Researcher: A tryptophan on a beta strand marks this site on a C2 domain-containing protein from Bdelloidea. The binder is a 65-residue, three-helix miniprotein.

Target: MSHQPETLQVTIVEGRQLKTKDTFGENDAYAEVYLDKDYKQRTKLIKDSNNPTWNETFSFNLKKGQDELKIDVYDDDIVGRDLIGSIKVNLQKHVIGKGRLDLWLNFPVGISRSSNGAIHVIIEHHK

Starting binder: MDEKEKEFYELVEEYPDYYRDAYIDFQKEMKKGGAGETSYKEYIDNLVDQDLDYLEELKEYLKSQ

Folding the sequences together gives this model.
């Protein structure tokens, strides 16, 4: 019997209606993708767009006990960066067993009812 | 389904007009950005997944209305 490492392919396709922090400009947006905060991968920066298209694919080795994928989207600022929103994906619930997730994922809205936008994400699990 | 997720779906059923209006607003915003339509079920499922940490705050907010 051979044992192969499980992999996760995550494609960050696009964002839509990302909230701007500056009323005079649009976001300079990028996404960070990780299973573990010590190993983050990120998209290219798309300047001056609240509707960026990244279309970038990242591969991760899926370790035992890793069942949550995080995607953080930032607006790049002169002094640093501002968080637009964070996405959590429960891999057991939505990916493992099904093989694939391909959805628009909303950022959390809480009681504001006003969304910071959404991202289109494709996640593929390979045993 | 974990217990907090069940509670969230119960909250959605308790305040159906609030969540239907939220869905309509979401669809309007996504249409502005050129995205395709999302079904109400898909919208709610994703909302529950992403907003789970807000469940207790949402309960208090909606009850106070």

Modeller: The structures and binding effects are all predictions, and experiments might show otherwise. Each trial mutates the incumbent, the best binder so far, and is compared with it.

Researcher: The first trial pairs E29L and L47N. On binder helix 2, E29 hydrogen-bonds to target Q17; on helix 3, L47 grazes target N106 and V109. What happens?

Modeller: Predicted affinity decreases, and the binder cannot be placed reliably. Leucine cannot make the side-chain hydrogen bond, but either mutation could be responsible.

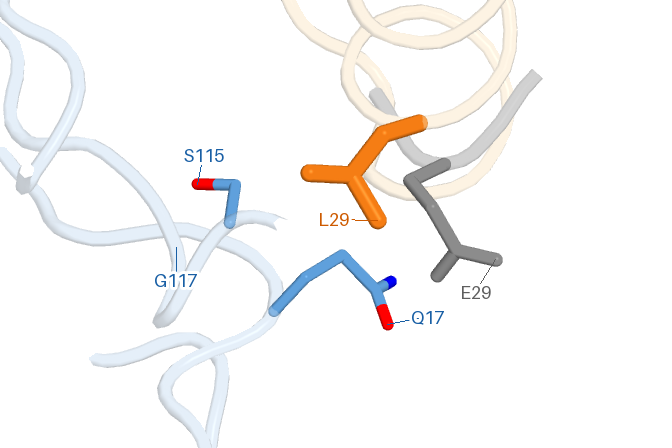
E29L is shown near target Q17, S115 and G117, with the old side chain gray, the new one orange and target residues blue. Each close-up shows one of several predicted models, with close polar atoms joined by dashes; some don't hold up in repeat predictions, and the text doesn't count them.

Researcher: And E5D with A35L? E5, on helix 1, forms a salt bridge with target K93, while loop residue A35 rests against the target tryptophan, W104.

Modeller: The pair decreases predicted affinity and leaves the binding geometry uncertain. Aspartate may fall short, or leucine may crowd the tryptophan.

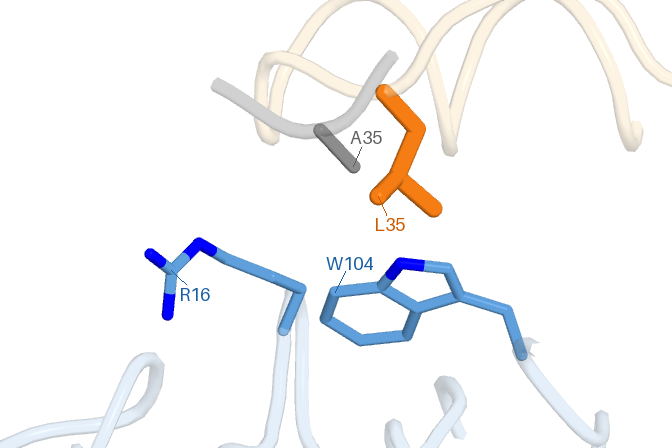
A35L is shown beside target R16 and W104.

Researcher: What about D49S? This helix 3 aspartate pairs with target K93 and hydrogen-bonds to H94.

Modeller: Predicted affinity decreases, with no dependable structure to inspect. Serine probably lacks the charge and reach for those partners.

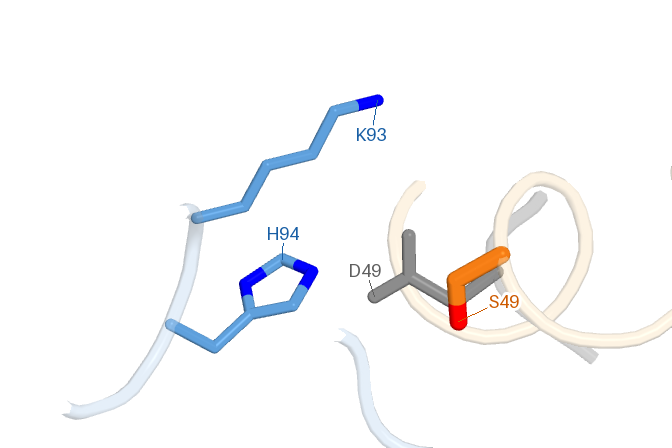
D49S appears with target K93 and H94.

Researcher: D51, also on helix 3, touches target P108 and V109 and hydrogen-bonds to the backbone of V109 and G110. How does D51Y fare?

Modeller: It decreases predicted affinity. Its contacts are unresolved, but a bulky ring plausibly suits this loop less than a small carboxylate does.

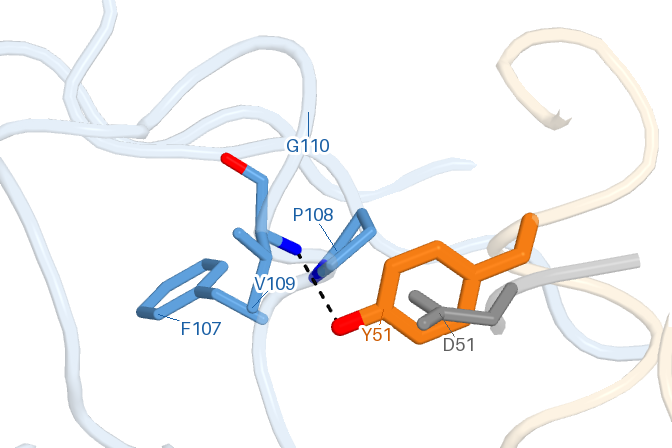
D51Y is drawn against target F107 through G110.

Researcher: Its neighbour Q50 lies against target I87 and hydrogen-bonds to the K88 backbone. What does Q50I do?

Modeller: Predicted affinity decreases sharply, and no trustworthy arrangement emerges. Shorter, branched isoleucine may fit poorly against that strand.

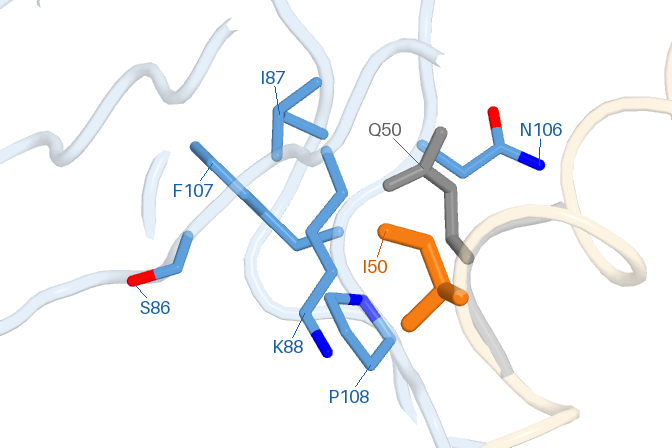
Q50I is overlaid on the earlier pose near target I87, K88 and P108.

Researcher: What about E29D, shortening the residue that bonds to target Q17?

Modeller: Predicted affinity increases, making this the incumbent. D29 keeps a hydrogen bond to Q17, adds a backbone one and nestles against it. The shorter chain probably permits a closer fit.

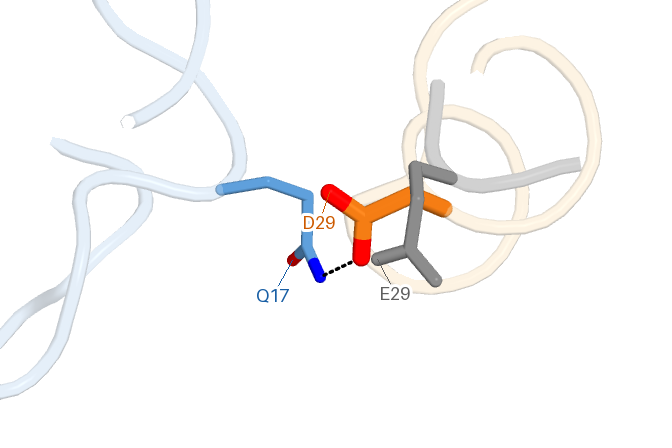
E29D is shown with target Q17.

Researcher: And F26Y with G36P? F26, on helix 2, contacts target N106, while loop residue G36 has no lasting partner.

Modeller: Together they increase predicted affinity, and both carry forward. Y26 adds a hydrogen bond to N106, and P36 meets target W104. The hydroxyl, the new packing or a stiffer loop could each contribute.

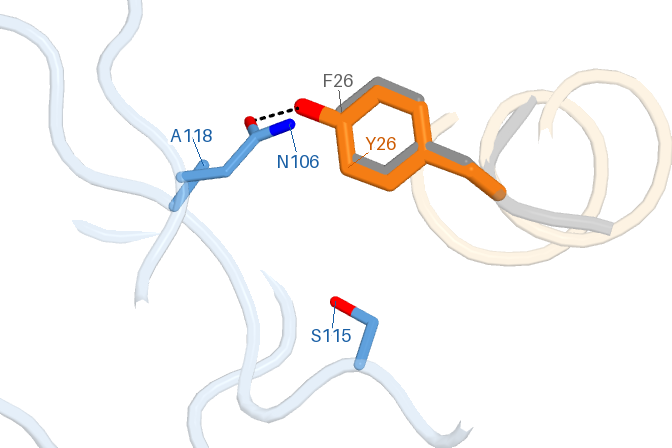
F26Y appears among target N106, S115 and A118.

Researcher: D25N and K28E both fall on helix 2. D25 makes a salt bridge with target R113, and K28 has no consistent contact. What follows?

Modeller: Predicted affinity increases, so both join the incumbent. N25 hydrogen-bonds to the R113 backbone, and binder D21 takes over the salt bridge. Binder Y18 bonds to the target S112 backbone and Y26 reaches target S115, though Q50 leaves target P108. This rearrangement may hold the loop better, but neither mutation is isolated.

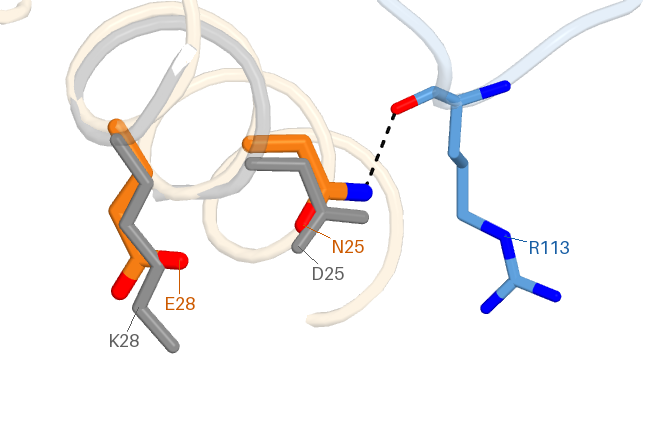
D25N and K28E are drawn with target R113.

Researcher: How about E5Y, replacing the glutamate paired with target K93?

Modeller: Predicted affinity is essentially unchanged, and the incumbent stays. Y5 only brushes target N90 and K93, suggesting this salt bridge is dispensable.

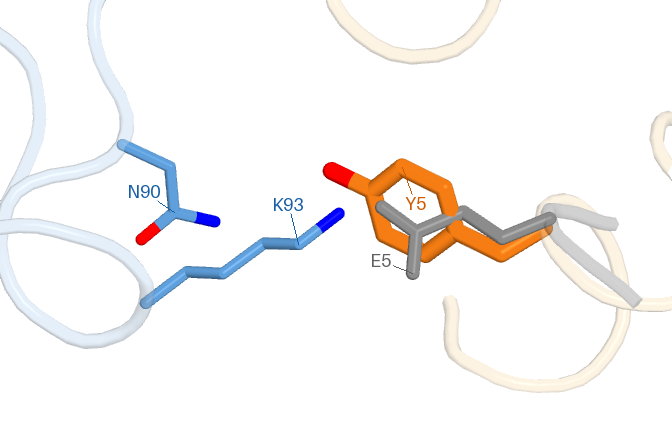
E5Y is shown near target N90 and K93.

Researcher: And Q50S, where glutamine still contacts target I87 and the K88 backbone?

Modeller: There is a large decrease in predicted affinity. Serine keeps the backbone bond and touches target P108 but loses I87. Binder M30 and N46 also lose target W104 and L105, respectively. The hydrogen bond alone seems insufficient.

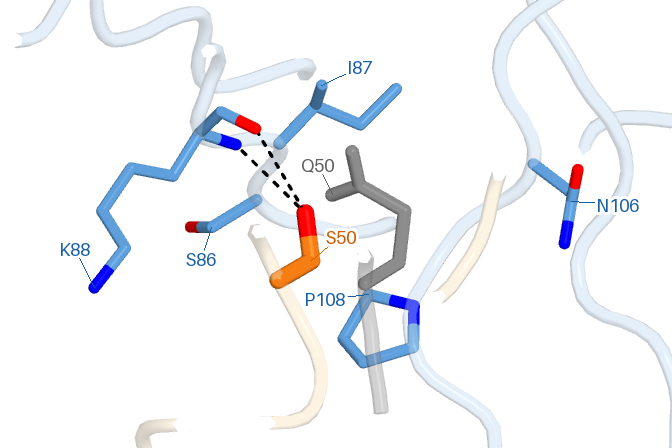
Q50S appears beside target I87, K88 and P108.

Researcher: What does L47K do, given that leucine only skims target N106 and V109?

Modeller: Predicted affinity holds about level, and the mutation is not kept. Lysine skims the same residues, so the position probably contributes little directly.

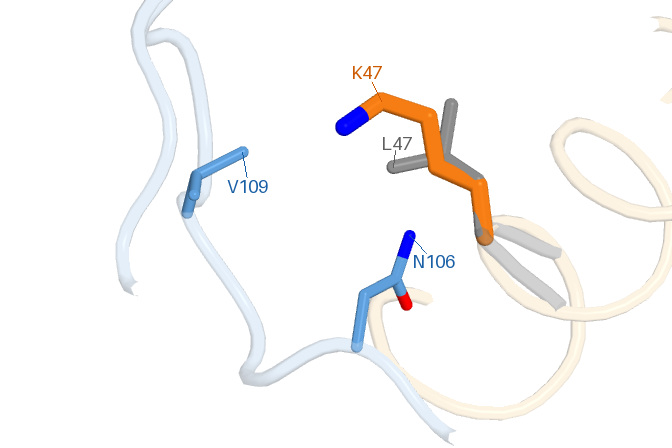
L47K is drawn near target N106 and V109.

Researcher: Consider Y18W with Q50W. Y18, on helix 2, touches target R113 and bonds to the S112 backbone; Q50 has its I87 and K88 contacts.

Modeller: Predicted affinity decreases steeply. W18 keeps R113 but loses the bond. W50 lies against target K88, V89 and L105, giving up I87 and its own backbone bond. Either ring could be the cause.

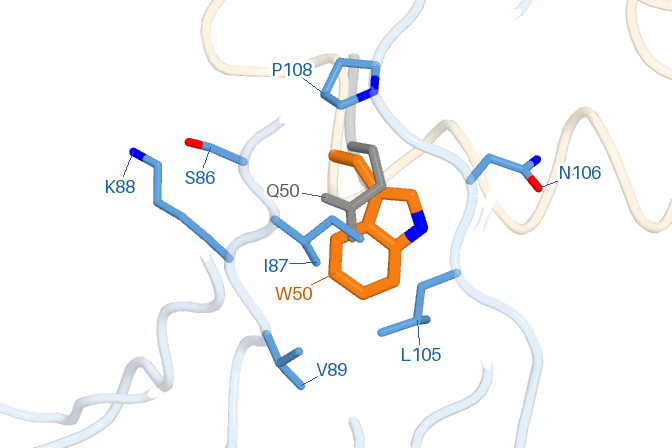
Q50W is shown among target I87, K88, V89 and L105.

Researcher: And the reversal D29E? In the incumbent, D29 now hydrogen-bonds to target Q17 and S115 and forms a salt bridge with K19.

Modeller: That decreases predicted affinity. Glutamate retains Q17 but loses S115 and K19. Since the charge is identical, length is the likely difference.

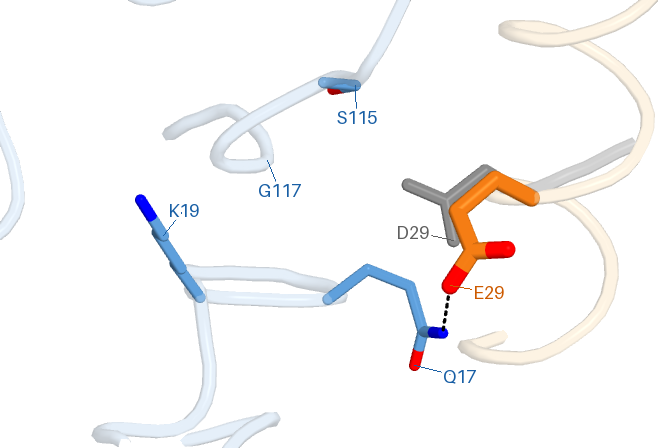
D29E appears with target Q17, K19 and S115.

Researcher: What about Q50M with L58I? Q50 meets target I87 and K88, while L58, further along helix 3, touches target I111.

Modeller: Predicted affinity barely moves, so the incumbent stands. M50 contacts target I87 and L105 without the backbone bond, and I58 shifts to target G110. A long, unbranched chain reaching I87 may be what position 50 needs, although compensation by L58I is possible.

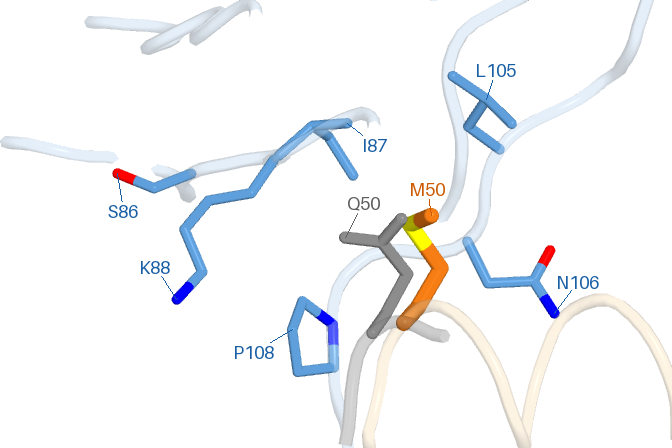
Q50M is drawn beside target I87, K88 and L105.

Researcher: Suppose L58I accompanies D51Y, changing the contacts with target I111 and the P108 to G110 stretch?

Modeller: Predicted affinity decreases greatly. I58 still touches I111, and Y51 keeps P108 and the backbone bonds, but no longer packs against V109. Binder Y18 and N25 lose their bonds further along the target loop. Tyrosine is the likelier culprit, since it also hurts alone.

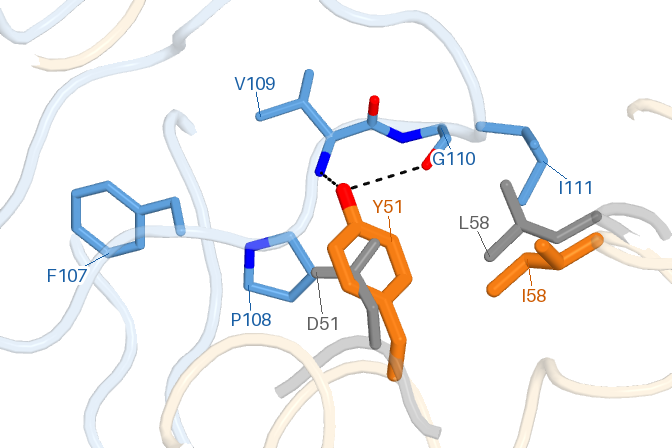
D51Y and L58I are shown along target F107 through I111.

Researcher: M30, on helix 2, sits among target R16, Q17, W104, G117 and A118. What comes of M30Q?

Modeller: A large decrease in predicted affinity. Glutamine retains only W104, and helix 2 loses contacts with target S112 and R113. A polar amide probably cannot fill this niche as the hydrophobic methionine does.

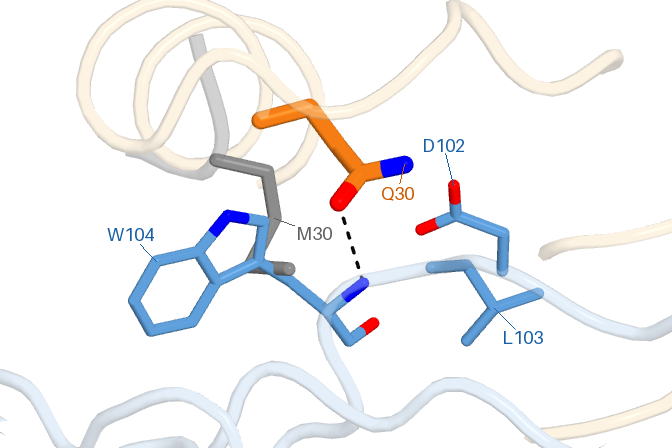
M30Q is shown near target D102, L103 and W104, with the old binder overlaid on the new pose.

Researcher: And D51W with D53E? D51 holds the target loop at P108 to G110, and nearby D53 forms a salt bridge with target K88.

Modeller: They decrease predicted affinity sharply. W51 keeps only P108, and E53 hardly reaches K88. Losing either the backbone bonds or the salt bridge could matter.

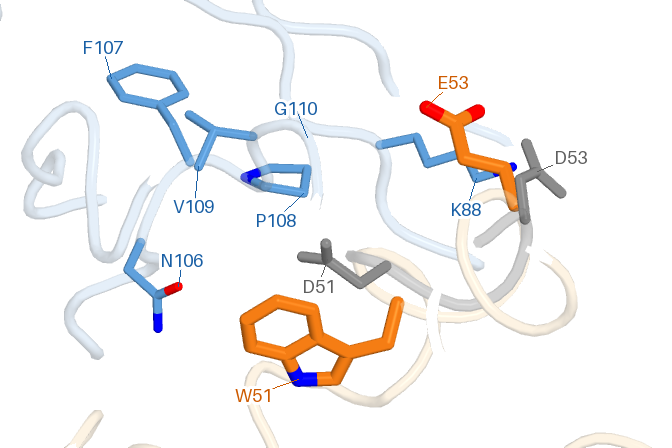
D51W and D53E appear with target K88, P108, V109 and G110.

Researcher: What about D51F with D53E, starting from those same contacts?

Modeller: Again predicted affinity decreases greatly. E53 preserves the salt bridge, while F51 touches target P108, I111 and R113 without bonding to the backbone. That points toward position 51, though D53E is never tested alone.

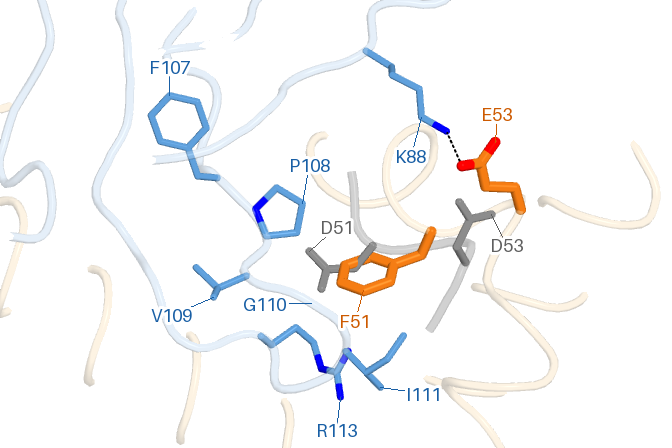
D51F and D53E are drawn with target K88, P108, I111 and R113.

Researcher: Which design comes out best?

Modeller: The one carrying D25N, F26Y, K28E, E29D and G36P. Its predicted affinity is far above the starting binder's, and its interface is modelled with confidence.

Final binder: MDEKEKEFYELVEEYPDYYRDAYINYQEDMKKGGAPETSYKEYIDNLVDQDLDYLEELKEYLKSQ

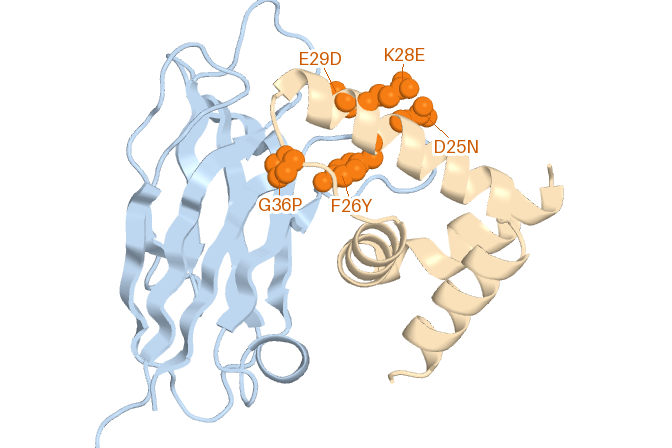
The whole final complex shows the target in pale blue, the binder in pale orange and the side chains that differ from the start as orange spheres.

Researcher: So what does this target want from a binder?

Modeller: On binder helix 2, the predictions favor a short carboxylate at 29 for target Q17, K19 and S115, and hydrophobic methionine at 30 beside target W104. They also favor Y26 against target N106, loop residue P36 against W104, and N25 with D21 around target R113, although the mutations at 25, 26 and 36 are only assessed in pairs.

On helix 3, they favor aspartate at 49 for target K93 and H94, a long, unbranched side chain at 50 reaching target I87, and aspartate at 51 for the target V109 and G110 backbone. Binder positions 5 and 47 tolerate at least some change. The predictions argue against aromatic rings at 51, short or branched residues and possibly tryptophan at 50, serine at 49, glutamine at 30 and the longer glutamate at 29.